User: The target is a DUF3168 domain-containing protein from Facklamia hominis, possibly just one domain of it.

Target sequence: MTPTRAVFRQLFKIANDLMDTYDYLPNAEAKYPFCFVEHGRNTKMQNSDLMGTVSIMVHWFCARKQISETDQKVAKFHDALVSIDSFLPYHMQLIKWVDRPQPEAPDSPGIAHFIAEVEISYTRKEV

Starting minibinder sequence: SNYDFDYNSPEYKEALAKLEKYGKKVTRKNLKEFVELFKKIIKAAQKGDYKKLAKLLEELEKLF

Folding the sequences together gives this model.
């Protein structure tokens, strides 16, 4: 399993334990609130399979009445990443979290959108 | 918890740059020590313990 896929699967599991989560943007019939975890990409700090970084964008969508509830789940996701570790062959460390301020979407009344840019450092576990 | 660690502080960015620099040099022989220092460096930065962070970065340099 590639480090990029391992980090994605770990983040997806954490998100999915907190709320309905997709690895694609679902259609309009999807029930709010939900999380969408993008597939990641390897960015820098690569040293063979020994270490590197993966960047993943994570999205949350909710109705306006669900903003407080959803914000709490975003915070719980971040807290879980601070103490992240994996059963996969990589140690993982949260090294970057960037909240993106969301302007109110003029064409999507009643729907709020949260975004976080997440960078995870991985290092190979010993055999 | 309301986590308010500043991921953009100059001290943290410098720590990450050094971790990247030395991470490119890590081998299977020093991987365990590097991972232990990596975790300590991130934790010290999150706590704002910049005296401990500076000491850990010296230990990181000495590993290589």
């Amino acid at each position: 399993m590639t480090p990029t896929r391992a980090v994605f699967r770990q983040l997806f599991k954490i998100a999915n334990d907190l709320m309905d989560t997709y690895d694609y943007l679902p259609n309009a019939e999807a029930k709010y609130p939900f999380c969408f975890v993008e597939h990641g990409r390897n960015t820098k700090m690569q040293n063979s399979d020994l270490m590197g970084t993966v960047s993943i964008m994570v999205h949350w969508f909710c109705a306006r009445k669900q903003i407080s509830e959803t914000d709490q789940k975003v915070a719980k996701f971040h807290d879980a990443l601070v103490s992240i570790d994996s059963f996969l062959p990589y140690h993982m460390q949260l090294i970057k979290w960037v909240d993106r301020p969301q302007p109110e979407a003029p064409d999507s009344p009643g729907i709020a959108h949260f975004i976080a840019e997440v960078e995870i450092s991985y290092t190979r576990k010993e055999v | 918890s309301n986590y308010d660690f500043d991921y953009n502080s100059p001290e943290y960015k410098e720590a990450l740059a050094k971790l990247e620099k030395y991470g490119k040099k890590v081998t299977r022989k020093n991987l365990k020590e590097f991972v232990e220092l990596f975790k300590k460096i991130i934790k010290a930065a999150q706590k704002g313990d910049y005296k401990k962070l500076a000491k850990l970065l010296e230990e990181l340099e000495k590993l290589f």

Model: Every structure and outcome here reflects how a prediction model sees the interface, and none is a laboratory measurement.

User: The first step is Val35→Ala, in the binder's second helix, where valine rests against target His91 and Thr123. What happens?

Model: It outperforms the start in silico and becomes the working design. Ala35 keeps only the Thr123 contact, while binder Leu31 reaches target Leu50 and binder Phe34 reaches Thr123. The smaller side chain may let the helix settle closer to the target's strands.

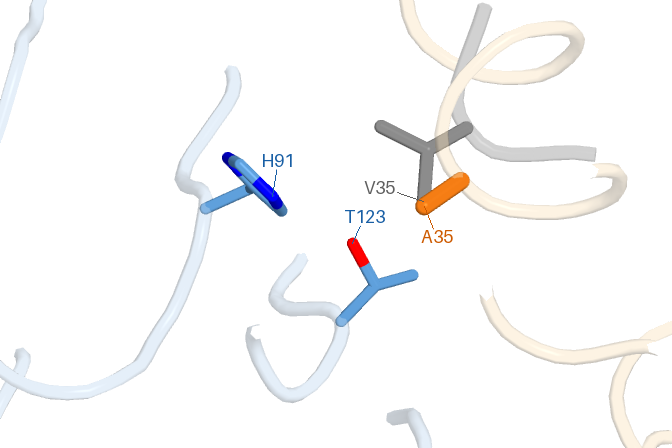
Val35→Ala beside target His91 and Thr123, with the old side chain gray, the new one orange and target residues blue. Only one of the repeated predictions is pictured each time, with dashes for its possible hydrogen bonds; a bond that most other predictions lack is treated as absent in the text.

User: What about Tyr12→Phe/Arg28→Asp? Tyr12, in the first helix, packs on target Ile95 and hydrogen-bonds to its backbone. Loop residue Arg28 sits near the like charge of target Arg124.

Model: Predicted binding is essentially unchanged, so neither change is kept. Phe12 still touches Ile95 but lacks the hydroxyl for the hydrogen bond, while Asp28 forms a salt bridge with Arg124. The effects may cancel, though this step cannot separate them.

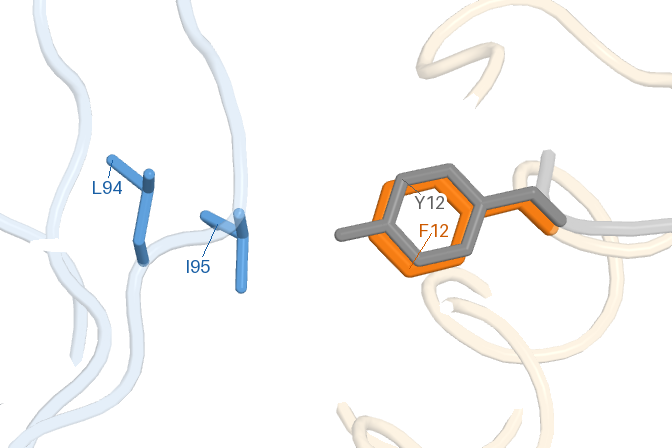
Tyr12→Phe with target Leu94 and Ile95.

User: Next is Glu20→Gln/Phe38→His. Glu20, in the first helix, touches target Met45; Phe38, in the second, covers target Met51, Gln93, Ile95 and Ser121.

Model: The predicted gain is large, and both changes join Ala35 in the working design. Gln20 stays against Met45. His38 packs on target Gln93, Ser121 and Thr123 and hydrogen-bonds to Ser121, while binder Gln46 gains a hydrogen bond to the backbone of target Leu94. A polar ring plausibly suits this polar patch, but removing Glu20's charge could matter too, so neither change gets sole credit.

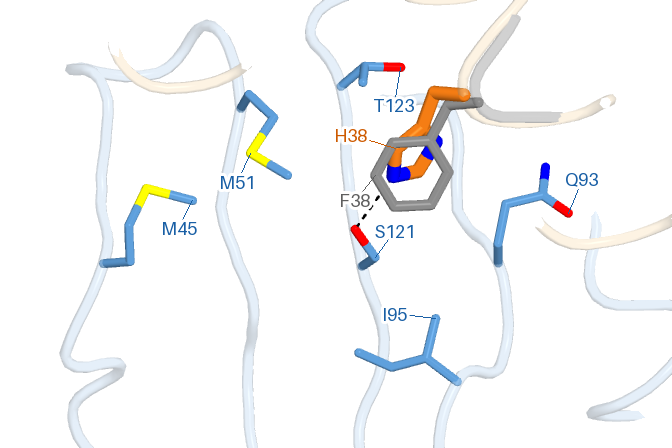
Phe38→His among target Met45, Met51, Gln93, Ile95, Ser121 and Thr123.

User: And Tyr3→Asp/Phe34→Tyr? Tyr3, in the N-terminal loop, lies on His78 and Val82 of a target helix. Phe34, in the second helix, meets target Met51 and Thr123.

Model: This pair underperforms badly in silico and is dropped. Asp3 only grazes His78, and Tyr34 keeps the contacts phenylalanine had. Binder Gly23 also loses its backbone hydrogen bond to target Asn47. Losing the ring at position 3 is a plausible cause, although the added hydroxyl at 34 may contribute.

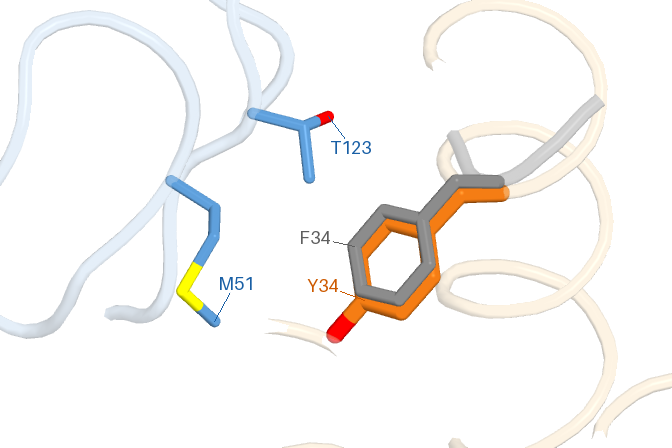
Phe34→Tyr next to target Met51 and Thr123.

User: How does Lys25→Phe/Leu31→Met fare? Lys25, ending the first helix, just brushes target Asn47, and Leu31, in the second, leans on target Arg124.

Model: Predicted binding is sharply reduced, so the working design stands. Phe25 remains marginal, and Met31 touches target Leu50 as well as Arg124. Farther away, binder Gln20 shifts off target Met45 and binder Tyr3 leaves target Val82. The local contacts do not explain the loss, and either change could be responsible.

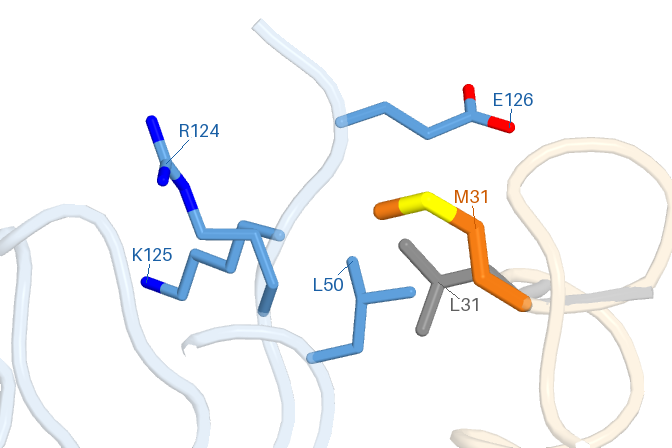
Leu31→Met near target Leu50, Arg124, Lys125 and Glu126.

User: Consider Val26→Gln, in the loop between the binder's helices. Valine packs on target Leu50, and its backbone hydrogen-bonds to target Asn47.

Model: That brings a large predicted loss and is not kept. The model cannot place the binder reliably, so there are no new contacts to read. A compact, nonpolar side chain may be needed to fit against Leu50 and hold the loop's backbone toward Asn47.

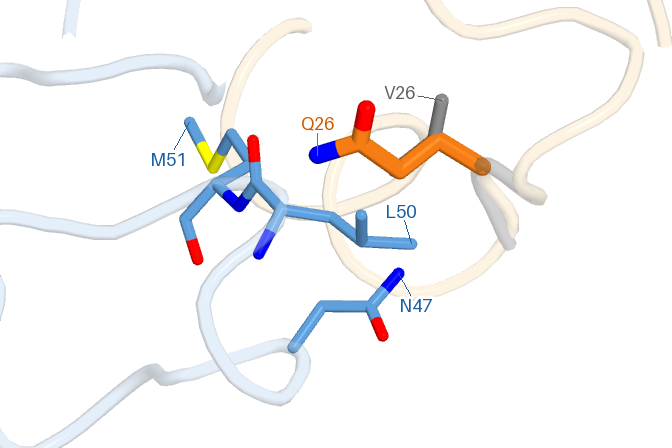
Val26→Gln, with the variant laid onto the earlier design's pose, by target Asn47, Leu50 and Met51.

User: What of Gly23→Leu/Gln46→Leu? Gly23, late in the first helix, makes a backbone hydrogen bond to target Asn47. Binder Gln46, in the second, bonds to the backbone of target Leu94.

Model: The variant falls far behind in silico and is set aside. No dependable binding arrangement emerges. Leucine might crowd the space glycine leaves open, and at 46 it has no side-chain group for hydrogen bonding, but the two effects cannot be disentangled here.

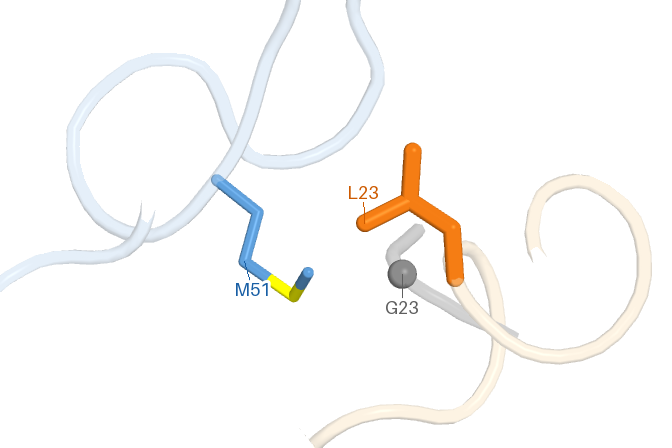
Gly23→Leu beside target Met51.

User: Suppose the change is Tyr12→Val, replacing the residue that both packs on target Ile95 and bonds to its backbone.

Model: Predicted binding is reduced, and tyrosine stays. Val12 makes no lasting contact with the target, probably because it is too short. The N-terminal loop adjusts, bringing binder Phe5 onto Ile95, but that apparently does not compensate.

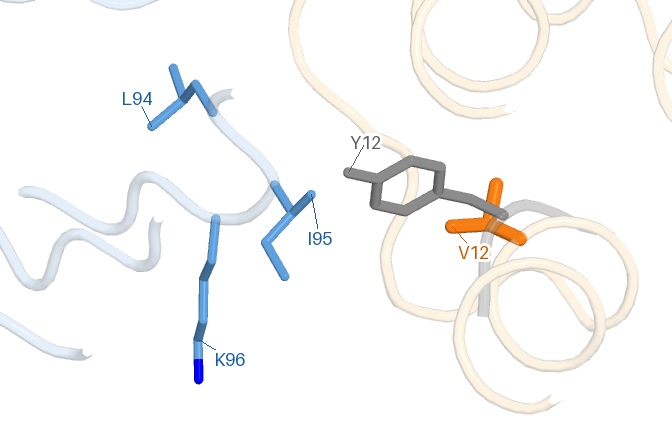
Tyr12→Val with target Leu94, Ile95 and Lys96.

User: And Ser1→Thr? This terminal serine touches target Ala75 and His78 and hydrogen-bonds to His78 and target Asp79.

Model: The prediction is about level, and the working design keeps serine. Thr1 packs on Asp79 and still bonds to it, while letting go of Ala75 and His78. Either small hydroxyl residue seems to serve, suggesting the His78 bond is dispensable.

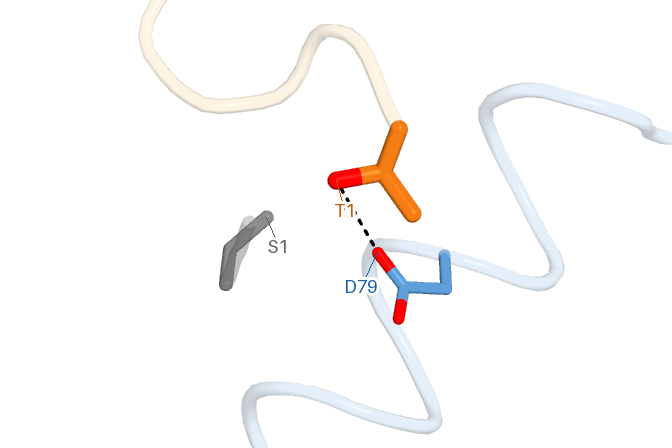
Ser1→Thr at target Asp79, with the old binder laid onto the new pose.

User: What does Leu31→Ala do, given that leucine rests on target Arg124?

Model: It underperforms in silico and is not adopted. Ala31 makes only glancing contact with target Leu50 and Arg124, and binder Ala35 loses target Thr123. Leucine probably helps seat this end of the helix. Size may not be the whole story, since the longer methionine also appears in a losing variant, albeit with another change.

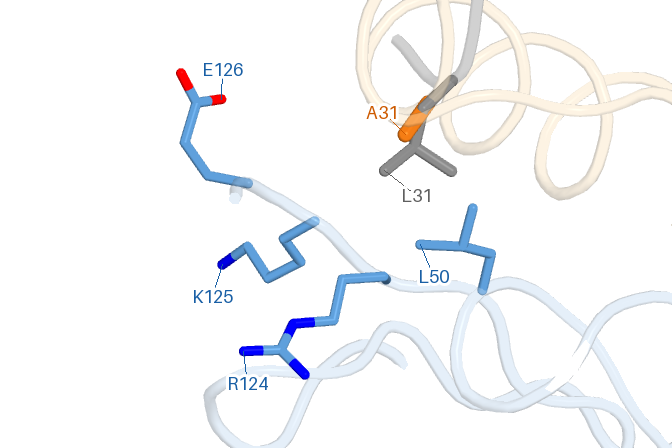
Leu31→Ala near target Leu50, Arg124, Lys125 and Glu126.

User: How about Gly23→Met alone, where glycine's backbone bonds to target Asn47?

Model: The predicted loss is large, so glycine remains. Met23 packs on target Met51 and Gly52, but the bond to Asn47 disappears and binder Gln20 leaves target Met45. Added bulk likely disrupts the close backbone approach, which would also fit the leucine variant. New packing need not mean a better interface.

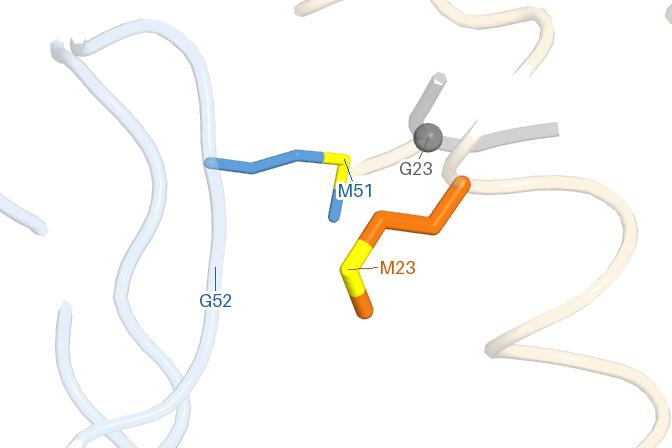
Gly23→Met with target Met51 and Gly52.

User: Then Ile42→Met, in the second helix. Isoleucine sits against target Gln93 and Ile95.

Model: Predicted binding drops, and the change is discarded. Met42 touches the same residues, though binder Phe34 loses target Thr123 and binder Tyr3 loses target Val82. The stiffer, branched isoleucine may hold the helix in place better, but the contacts at 42 offer no clear explanation.

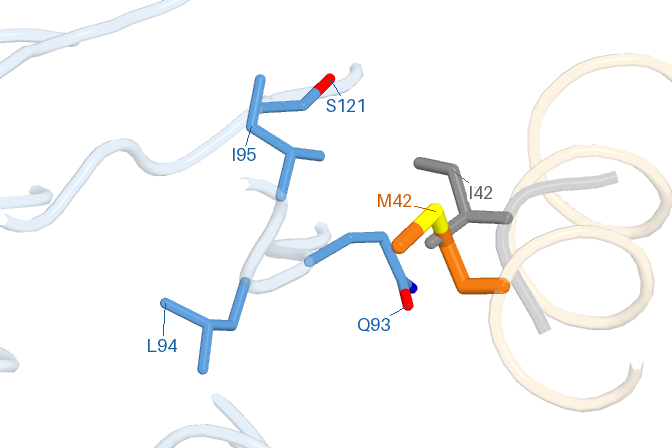
Ile42→Met among target Gln93, Leu94, Ile95 and Ser121.

User: What about Tyr12→Phe by itself, at the packing contact and backbone hydrogen bond with target Ile95?

Model: It underperforms the working design in silico, so Tyr12 is retained. The ring still packs on Ile95, but the hydrogen bond is gone. Since only the hydroxyl differs, that bond probably matters. The earlier level result may reflect compensation by Asp28, though the rest of the binder also differs between these steps.

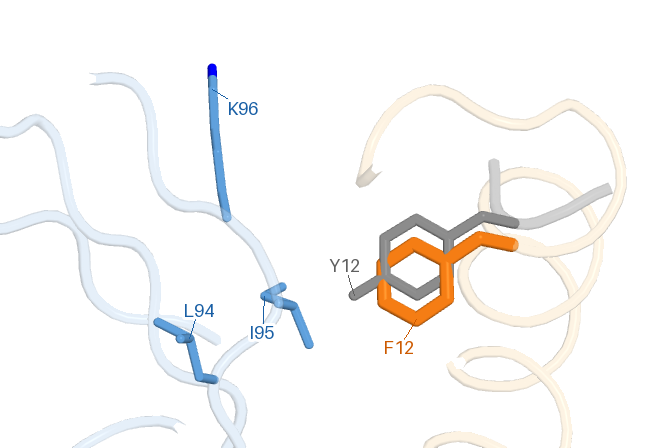
Tyr12→Phe alongside target Leu94, Ile95 and Lys96.

User: And Leu31→Pro, again replacing the leucine on target Arg124?

Model: Predicted binding is greatly reduced, and leucine stays. The model finds no convincing placement for the binder. Proline lacks leucine's reach and restricts the backbone, so it may both remove packing and distort the beginning of the second helix.

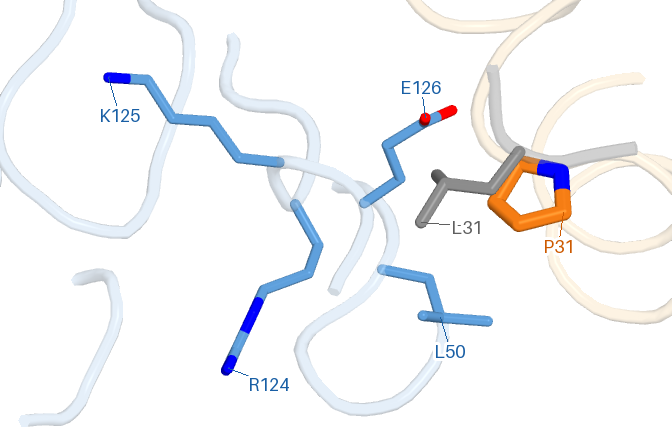
Leu31→Pro, with the variant laid onto the earlier design's pose, near target Leu50, Arg124, Lys125 and Glu126.

User: Take Val26→Tyr/His38→Leu. Val26 meets target Asn47 and Leu50. His38 packs on target Gln93, Ser121 and Thr123 and hydrogen-bonds to Ser121.

Model: Together they produce a steep predicted loss, and neither is carried forward. The binder's position becomes uncertain. Leucine cannot bond to Ser121, and tyrosine may be too large for the loop. Because glutamine at 26 is enough to unsettle the predicted complex, this step says little about position 38 alone.

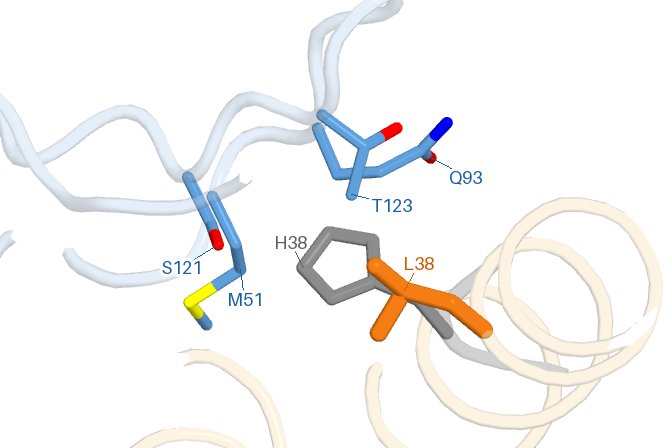
His38→Leu, with the variant laid onto the earlier design's pose, among target Met51, Gln93, Ser121 and Thr123.

User: What happens with Tyr12→Gly, removing the side chain that packs on and bonds to target Ile95?

Model: There is a predicted loss, and the working design is unaltered. Gly12 has no stable target contact, and binder Tyr7 comes away from target Trp97. The missing ring and hydroxyl probably account for it, and glycine may also loosen the helix.

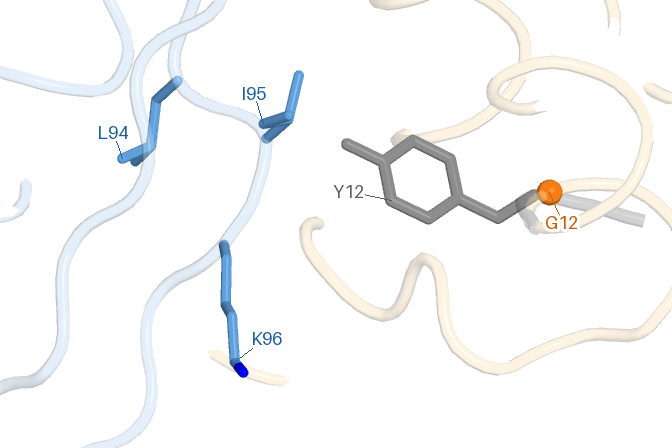
Tyr12→Gly beside target Leu94, Ile95 and Lys96.

User: And Tyr12→Glu, at that same contact with target Ile95?

Model: It underperforms by a wide margin in silico and is rejected. Glu12 does not engage the target consistently, and binder Tyr7 again loses target Trp97. Besides giving up tyrosine's interactions, it puts a charge near nonpolar Ile95, which may explain why it fares worse than valine or glycine.

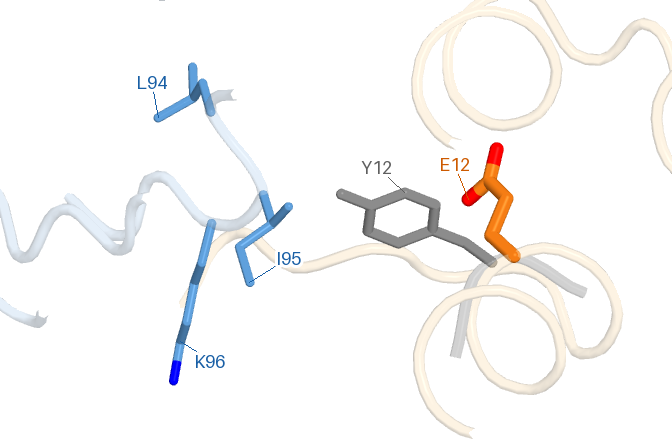
Tyr12→Glu by target Leu94, Ile95 and Lys96.

User: What about Asn2→Glu/Leu16→Thr? Asn2, in the N-terminal loop, skims target Asp79, and Leu16, in the first helix, packs on target Ile95.

Model: Predicted binding falls a long way, so both are left out. Neither new residue holds a target contact. Binder His38 also loses its packing on target Ser121, and binder Ile42 leaves target Gln93. Threonine may cover Ile95 poorly, and glutamate may be repelled by Asp79; their shares are unknown.

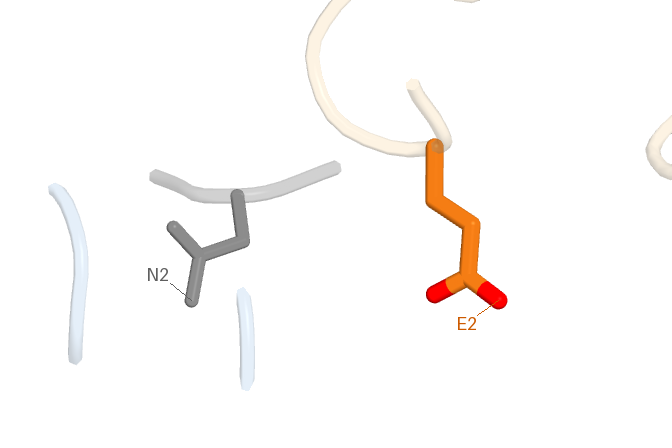
Asn2→Glu, with the old binder laid onto the new pose and no target residue close enough to be drawn.

User: Which design comes out best overall?

Model: The one carrying Glu20→Gln/Val35→Ala/Phe38→His, which far outperforms the start in silico and has a confidently predicted interface.

Its sequence: SNYDFDYNSPEYKEALAKLQKYGKKVTRKNLKEFAELHKKIIKAAQKGDYKKLAKLLEELEKLF

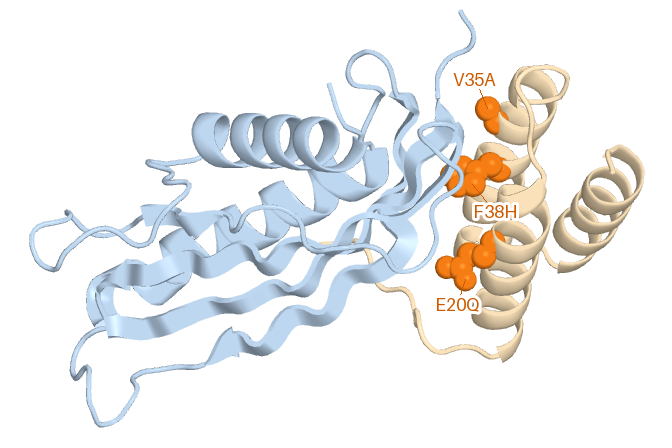
The whole final complex, with the target pale blue, the binder pale orange and side chains that differ from the start as orange spheres.

User: What does this target want from a binder?

Model: The predictions favor enclosing target Ile95 with binder Tyr7, Tyr12, Leu16 and Ile42. Position 12 does best with both a ring and a hydroxyl that reaches the target backbone.

Along target Gln93, Ser121 and Thr123, they favor small Ala35 and hydrogen-bonding His38, although histidine's benefit is seen only together with Gln20. Nearby, Leu31 suits target Arg124, and Phe34 covers target Met51.

At target Asn47, the modelled interface relies on backbone hydrogen bonds from binder Gly23, Lys24 and Val26, favoring no side chain at 23 and a compact nonpolar one at 26. Binder Tyr3 lies on the target helix, where serine or threonine at position 1 can bond to target Asp79.

The predictions argue against bulk at 23, longer side chains at 26, alanine or proline at 31, methionine at 42, and any tested replacement of Tyr12, especially the negatively charged one.